# Antibody Fv designs against a divalent cation tolerance protein

The target is a divalent cation tolerance protein from Hyphomicrobiales.

Target sequence: MADDTPVLVYSTFPDTASARAAAGVLVRERLAACVNMIPGMKSVYVWKGNVEENTEIVFIAKTMQTRSDAVMATIRKYHPYDEPALIVLPTAGGAQSFCDWIEEQVAG

Starting Fv, numbered sequentially along each chain: VH: QVQLQQPGTDLVKPGASVKLSCKASGYTFTRYYMHWVKQRPGQGLEWIGNIAAGNDKINQNEKFKNKATLTVDKSSSTAYMHLSSLTSEDSAVYYCAILNGPFTYWGQGTTLTVSS VL: DIVMTQSQKFMSTSVGDRVSVTCKASQNINDYVAWYQQKPGQSPKALIYSASTRHSGVPDRFTGSGSGTDFTLTISDVQSEDLTEYFCEQYYDLHSTFGGGTKLEIK

All structures and binding outcomes here are computer predictions, not measurements.

## Heavy-chain loops and the target's P14 and Y81 regions

The first mutant is heavy-chain R31->G + N100->E. R31 packs against and hydrogen-bonds to target Y45 and Y81, and forms a salt bridge with target E56. N100 hydrogen-bonds to the backbone of target P14 and rests against D15. The pair is predicted to diminish binding sharply. No reliable pose emerges, and this mutant cannot separate the two changes.

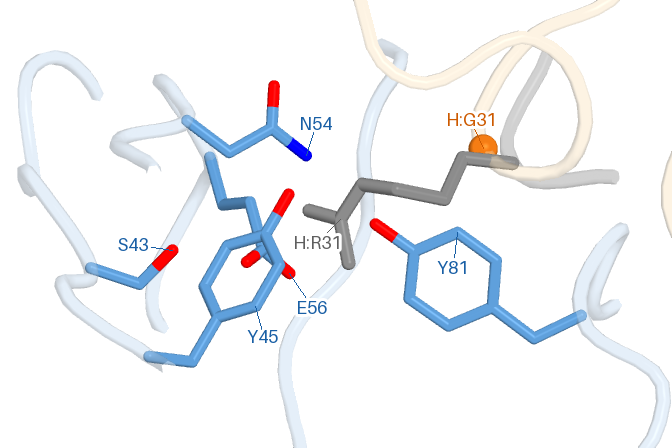
Heavy-chain R31->G near target Y45, E56 and Y81, with the old side chain gray, the new one orange and target residues blue. The close-ups each come from a single predicted structure, whose polar contacts are dashed; the text goes by what most predictions agree on, which may be fewer bonds.

Next is heavy-chain N55->D + N100->R. N55 lies against target P80 and hydrogen-bonds to the backbone of H79 and Y81, while N100 holds the P14 backbone. The predicted effect is strongly deleterious, and the pose is uncertain. Aspartate lacks asparagine's side-chain hydrogen-bond donor and arginine is much longer, so either could be responsible.

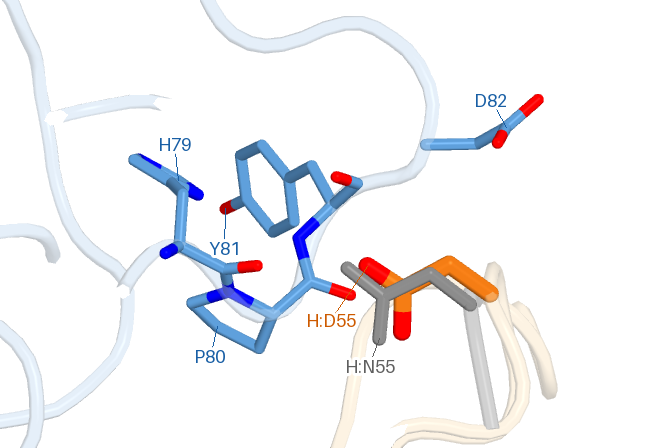
Heavy-chain N55->D, overlaid on the earlier pose beside target H79, P80 and Y81.

Heavy-chain A52->L enlarges a residue that packs against target P80. This is predicted to diminish binding greatly. The complex cannot be placed with confidence, but a plausible reading is that leucine needs more room than the proline leaves.

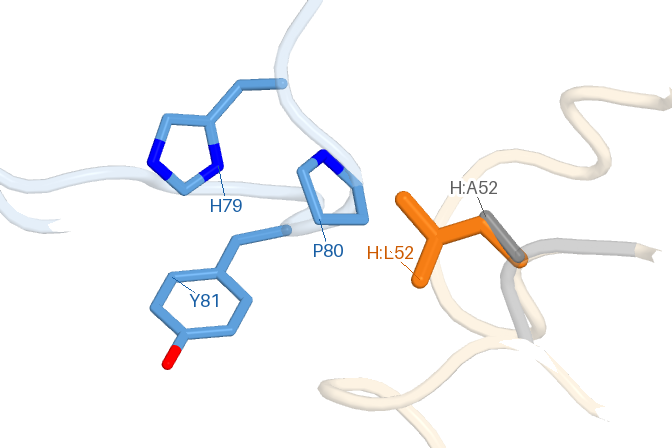
Heavy-chain A52->L, overlaid on the earlier pose near target P80.

Heavy-chain R31->G alone removes the side chain that reaches target Y45, E56 and Y81. It is predicted to be highly deleterious, again with no dependable pose. This change is therefore enough to explain the first mutant's result, probably through lost contacts or a more flexible loop.

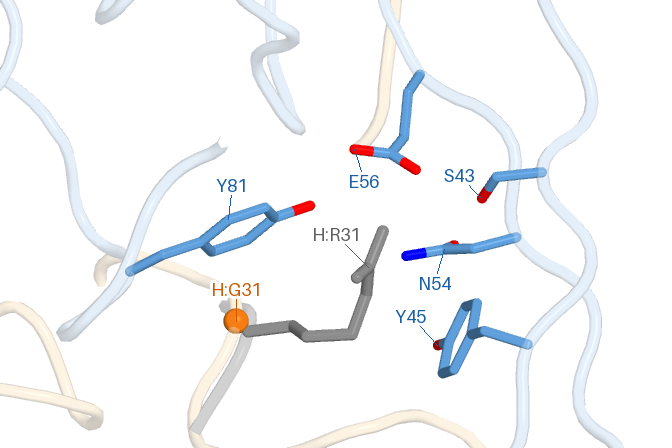
Heavy-chain R31->G with target Y45, E56 and Y81.

## The helices carrying target R20 and K77

Light-chain Y92->T replaces a residue that packs on target R20 and hydrogen-bonds to it through both side chain and backbone. The change is predicted to diminish binding, and no trustworthy pose results. Threonine may be too short to support the arginine as a ring does.

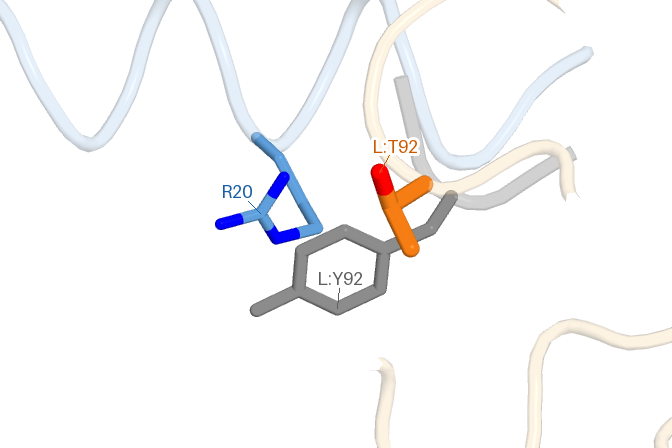
Light-chain Y92->T, overlaid on the earlier pose next to target R20.

In heavy-chain K57->F, the original lysine touches target K77 and hydrogen-bonds to its backbone. The prediction is deleterious. With the pose in doubt the cause is unclear, though a rigid ring may fit here less easily than a flexible, polar side chain. The starting Fv remains the best design so far.

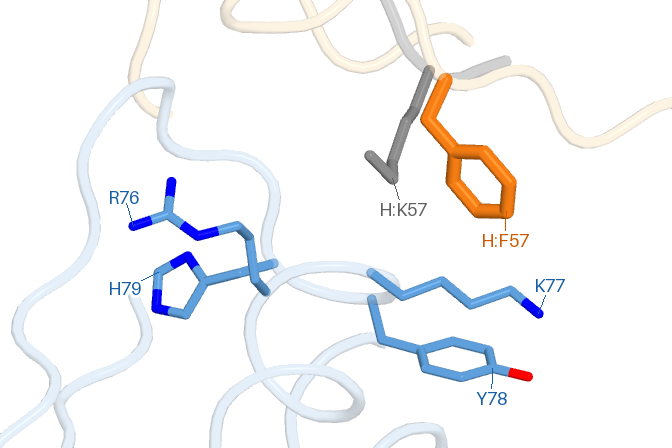
Heavy-chain K57->F near target K77 and Y78.

## CDR-H2 and the loop around target D82

Heavy-chain G54->D + D56->G alters a glycine that only grazes target P80 and D82, and an aspartate with no lasting target contact. Together they are predicted to boost binding, and both are carried forward. D54 packs on target Y81 and hydrogen-bonds to the D82 backbone, despite their like charges, while G56 stays out of contact.

Heavy-chain N55 adds packing on Y81 and a bond to the P80 backbone, and the backbone of heavy-chain R31 now bonds to Y81. Heavy-chain K57 stops packing on target K77. A closer fit to the target loop probably explains the gain, but neither change can be credited alone.

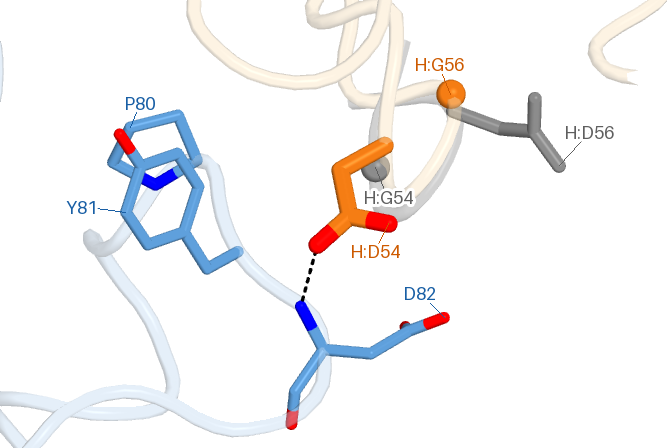
Heavy-chain G54->D + D56->G with target P80, Y81 and D82.

## CDR-L3 and the helix around target A17

Light-chain L94->E replaces a leucine resting on target A17 and S18. It is predicted to be beneficial and joins the best design so far. Glutamate keeps those contacts and extends to target A21, while heavy-chain K57 loses its bond to the K77 backbone. The extra reach along the helix may help, but no salt bridge appears to explain a preference for charge.

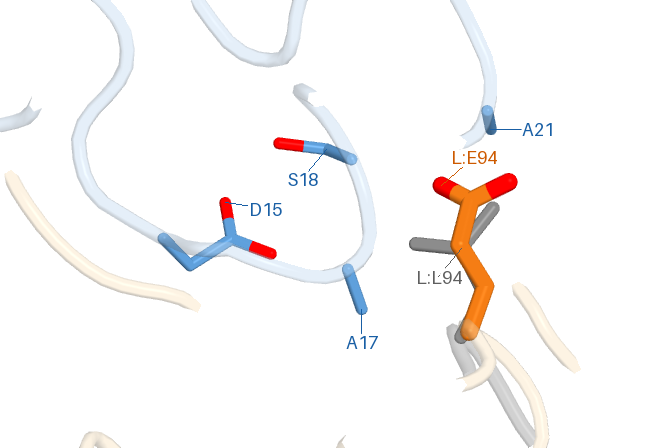
Light-chain L94->E along target A17, S18 and A21.

## CDR-H1 and CDR-L1

Heavy-chain Y33->W enlarges a ring that now packs on target D15 and P80. It is predicted to be neutral and is not adopted. Tryptophan preserves the packing and adds a hydrogen bond to D15, apparently too little to matter in this design.

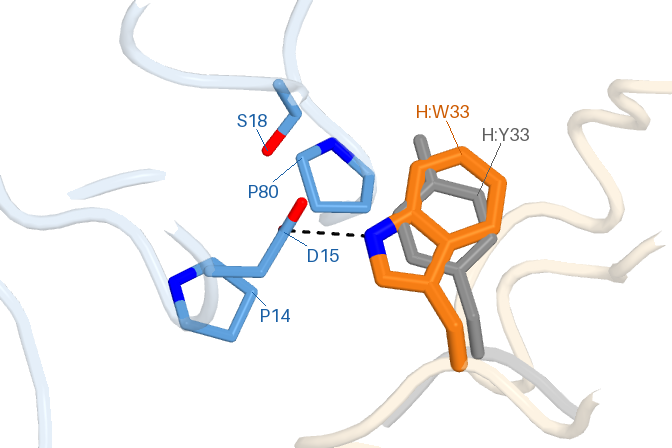
Heavy-chain Y33->W with target D15 and P80.

Heavy-chain T28->I replaces a threonine that touches target W47 and hydrogen-bonds to E52. Predicted binding is essentially unchanged, so the threonine stays. Isoleucine packs across target Y45, W47 and E52, and this broader contact may simply offset the lost bond.

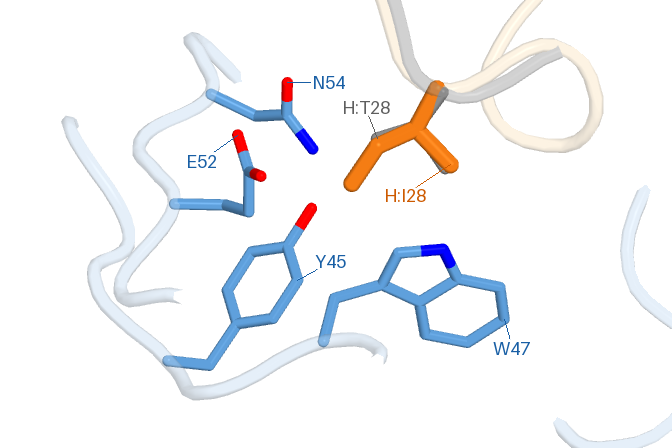
Heavy-chain T28->I against target Y45, W47 and E52.

The next mutant is heavy-chain Y32->L + light-chain Y32->V. The heavy-chain tyrosine packs on and hydrogen-bonds to target N54, and the light-chain one lies against target T16 and R20. The combination is predicted to diminish binding severely. Leucine makes no steady contact and valine only brushes R20. The bonds from heavy-chain N100 to target P14 and from the light-chain Y92 side chain to R20 also disappear. Shorter, nonpolar residues seem to loosen the interface, though each one's share is unknown.

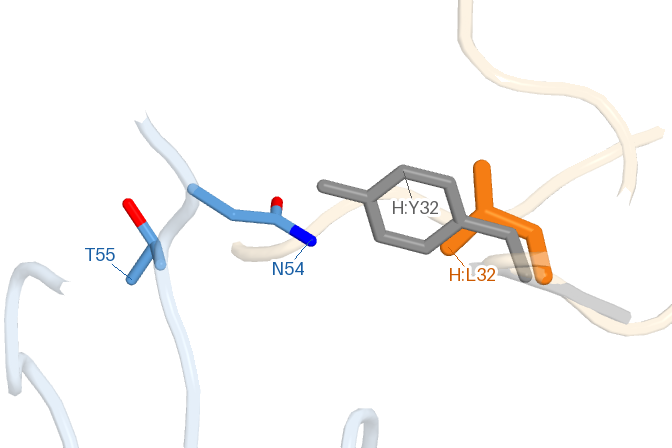
Heavy-chain Y32->L near target N54 and T55.

Light-chain Y32->E changes only the tyrosine on target T16 and R20. It is predicted to boost binding and is kept. Glutamate still packs on T16 and forms a salt bridge with R20, while light-chain Y92 gives up its side-chain bond to that arginine. Pairing with the positive charge appears to be worth more than the ring.

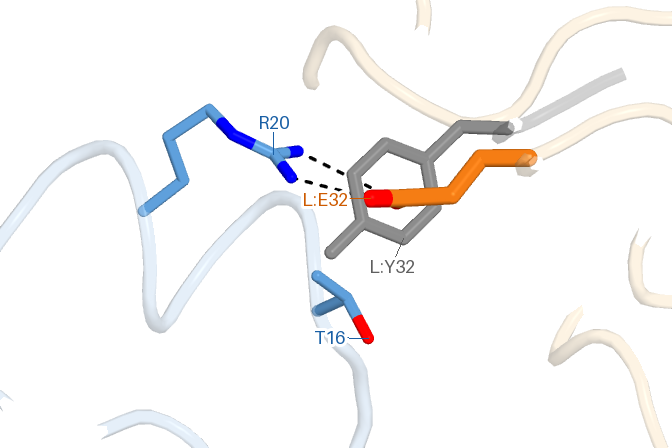
Light-chain Y32->E beside target T16 and R20.

Heavy-chain T28->I + Y33->W brings two earlier changes together. In the best design so far, T28 makes only faint contact with target W47 and E52, and Y33 packs on D15 and P80. The pair is predicted to be beneficial, and both are retained. I28 covers target Y45, W47 and E52, and W33 packs on P80 and hydrogen-bonds to D15. Heavy-chain K57 settles against target Y78, while heavy-chain R31 stops packing on Y81.

Each change was predicted to be neutral alone, so small gains may be adding up. The background also differs: it now carries light-chain E32, and T28 no longer has a hydrogen bond to lose.

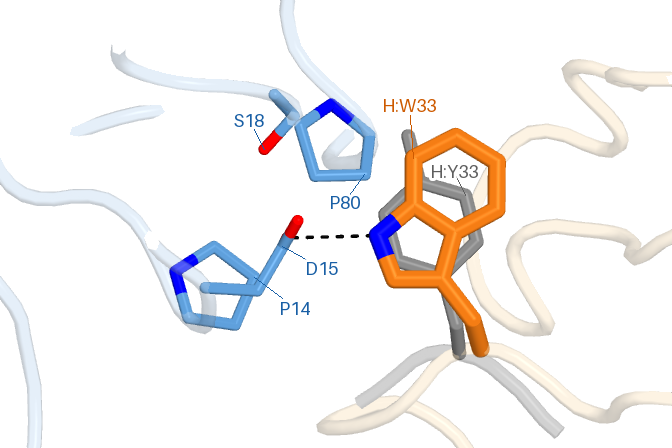
Heavy-chain Y33->W, from the paired mutant, with target D15 and P80.

## Heavy-chain contacts with target Y81 and N54

Heavy-chain N55->Y replaces an asparagine that hydrogen-bonds along the backbone of target H79, P80 and Y81 and packs on P80 through D82. This is predicted to be deleterious. Tyrosine touches only D82, and heavy-chain framework residue K74 loses its salt bridge to that aspartate. Heavy-chain R31 regains packing on Y81 and heavy-chain D54 no longer sits close to D82's charge, but neither compensates. The compact amide probably suits this backbone in a way a ring cannot.

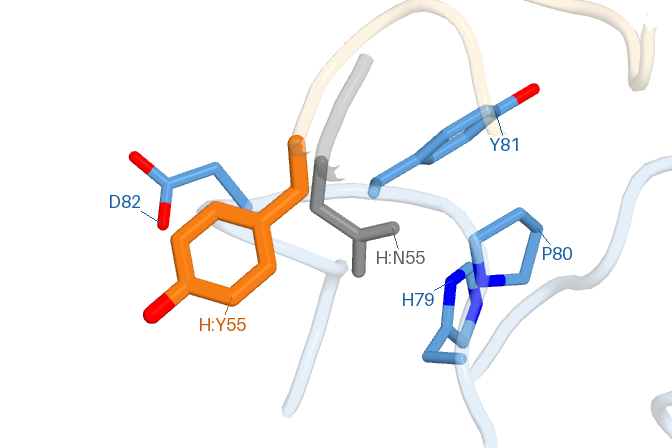
Heavy-chain N55->Y beside target H79, P80, Y81 and D82.

Heavy-chain R31->N shortens a residue that now packs on target N54, forms a salt bridge with E56 and bonds to Y81 through side chain and backbone. The predicted outcome is neutral, and arginine stays. Asparagine keeps the backbone bond to Y81 and gains a hydrogen bond to target Y45. Set against the glycine result in the starting Fv, this suggests that a polar side chain matters more than the salt bridge.

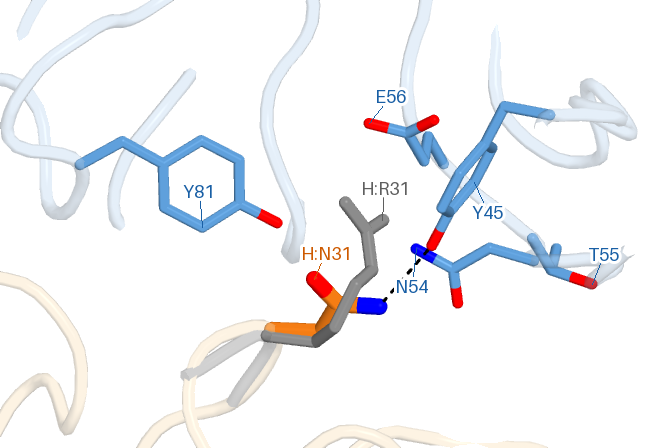
Heavy-chain R31->N among target Y45, N54, E56 and Y81.

Heavy-chain Y32->E replaces the tyrosine that hydrogen-bonds to target N54. It is predicted to diminish binding drastically, leaving no credible pose. Glutamate may fail to reproduce the ring's reach, and it may be repelled by nearby target E52 and E56.

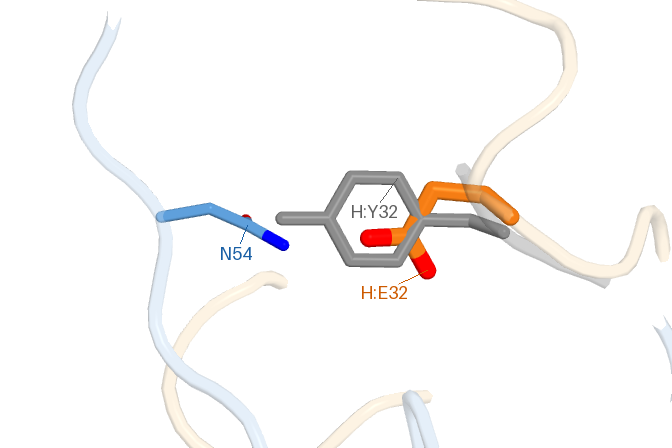
Heavy-chain Y32->E, overlaid on the earlier pose near target N54.

## What the target wants from a binder

The best design overall carries heavy-chain T28->I + Y33->W + G54->D + D56->G and light-chain Y32->E + L94->E. It is predicted to bind far better than the starting Fv, with a confidently modelled interface.

Final design: VH: QVQLQQPGTDLVKPGASVKLSCKASGYIFTRYWMHWVKQRPGQGLEWIGNIAADNGKINQNEKFKNKATLTVDKSSSTAYMHLSSLTSEDSAVYYCAILNGPFTYWGQGTTLTVSS VL: DIVMTQSQKFMSTSVGDRVSVTCKASQNINDEVAWYQQKPGQSPKALIYSASTRHSGVPDRFTGSGSGTDFTLTISDVQSEDLTEYFCEQYYDEHSTFGGGTKLEIK

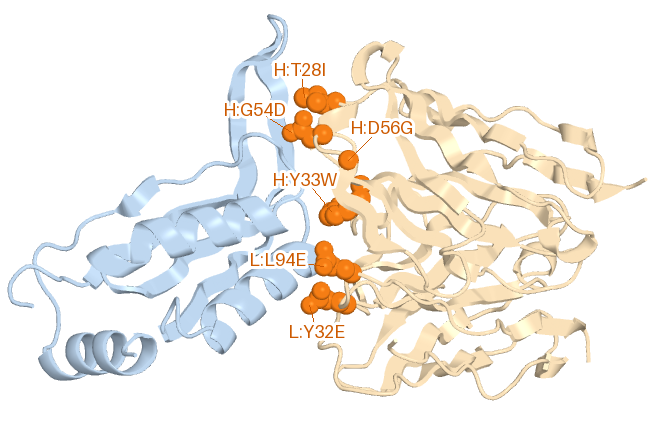
The final complex, with the target pale blue, the binder pale orange and changed side chains as orange spheres.

At the target's H79 to D82 loop, the predictions favor a close fit from the heavy chain: small A52 against P80, the N55 amide along the backbone, and D54 paired with G56. Heavy-chain W33 bridges target P80 and D15, and is favored together with I28 on the Y45 and W47 patch. Heavy-chain position 31 appears to need a polar side chain, either arginine or asparagine, and heavy-chain Y32 is best kept for target N54. Heavy-chain N100 holds the P14 backbone, though it was never changed alone.

On the target's T16 to A21 helix, the predictions favor light-chain E32 opposite R20, the light-chain Y92 ring against that arginine, and light-chain E94 along A17, S18 and A21.

They disfavor bulky replacements at heavy-chain 52, 55 and 57, glycine at heavy-chain 31, glutamate at heavy-chain 32 and threonine at light-chain 92.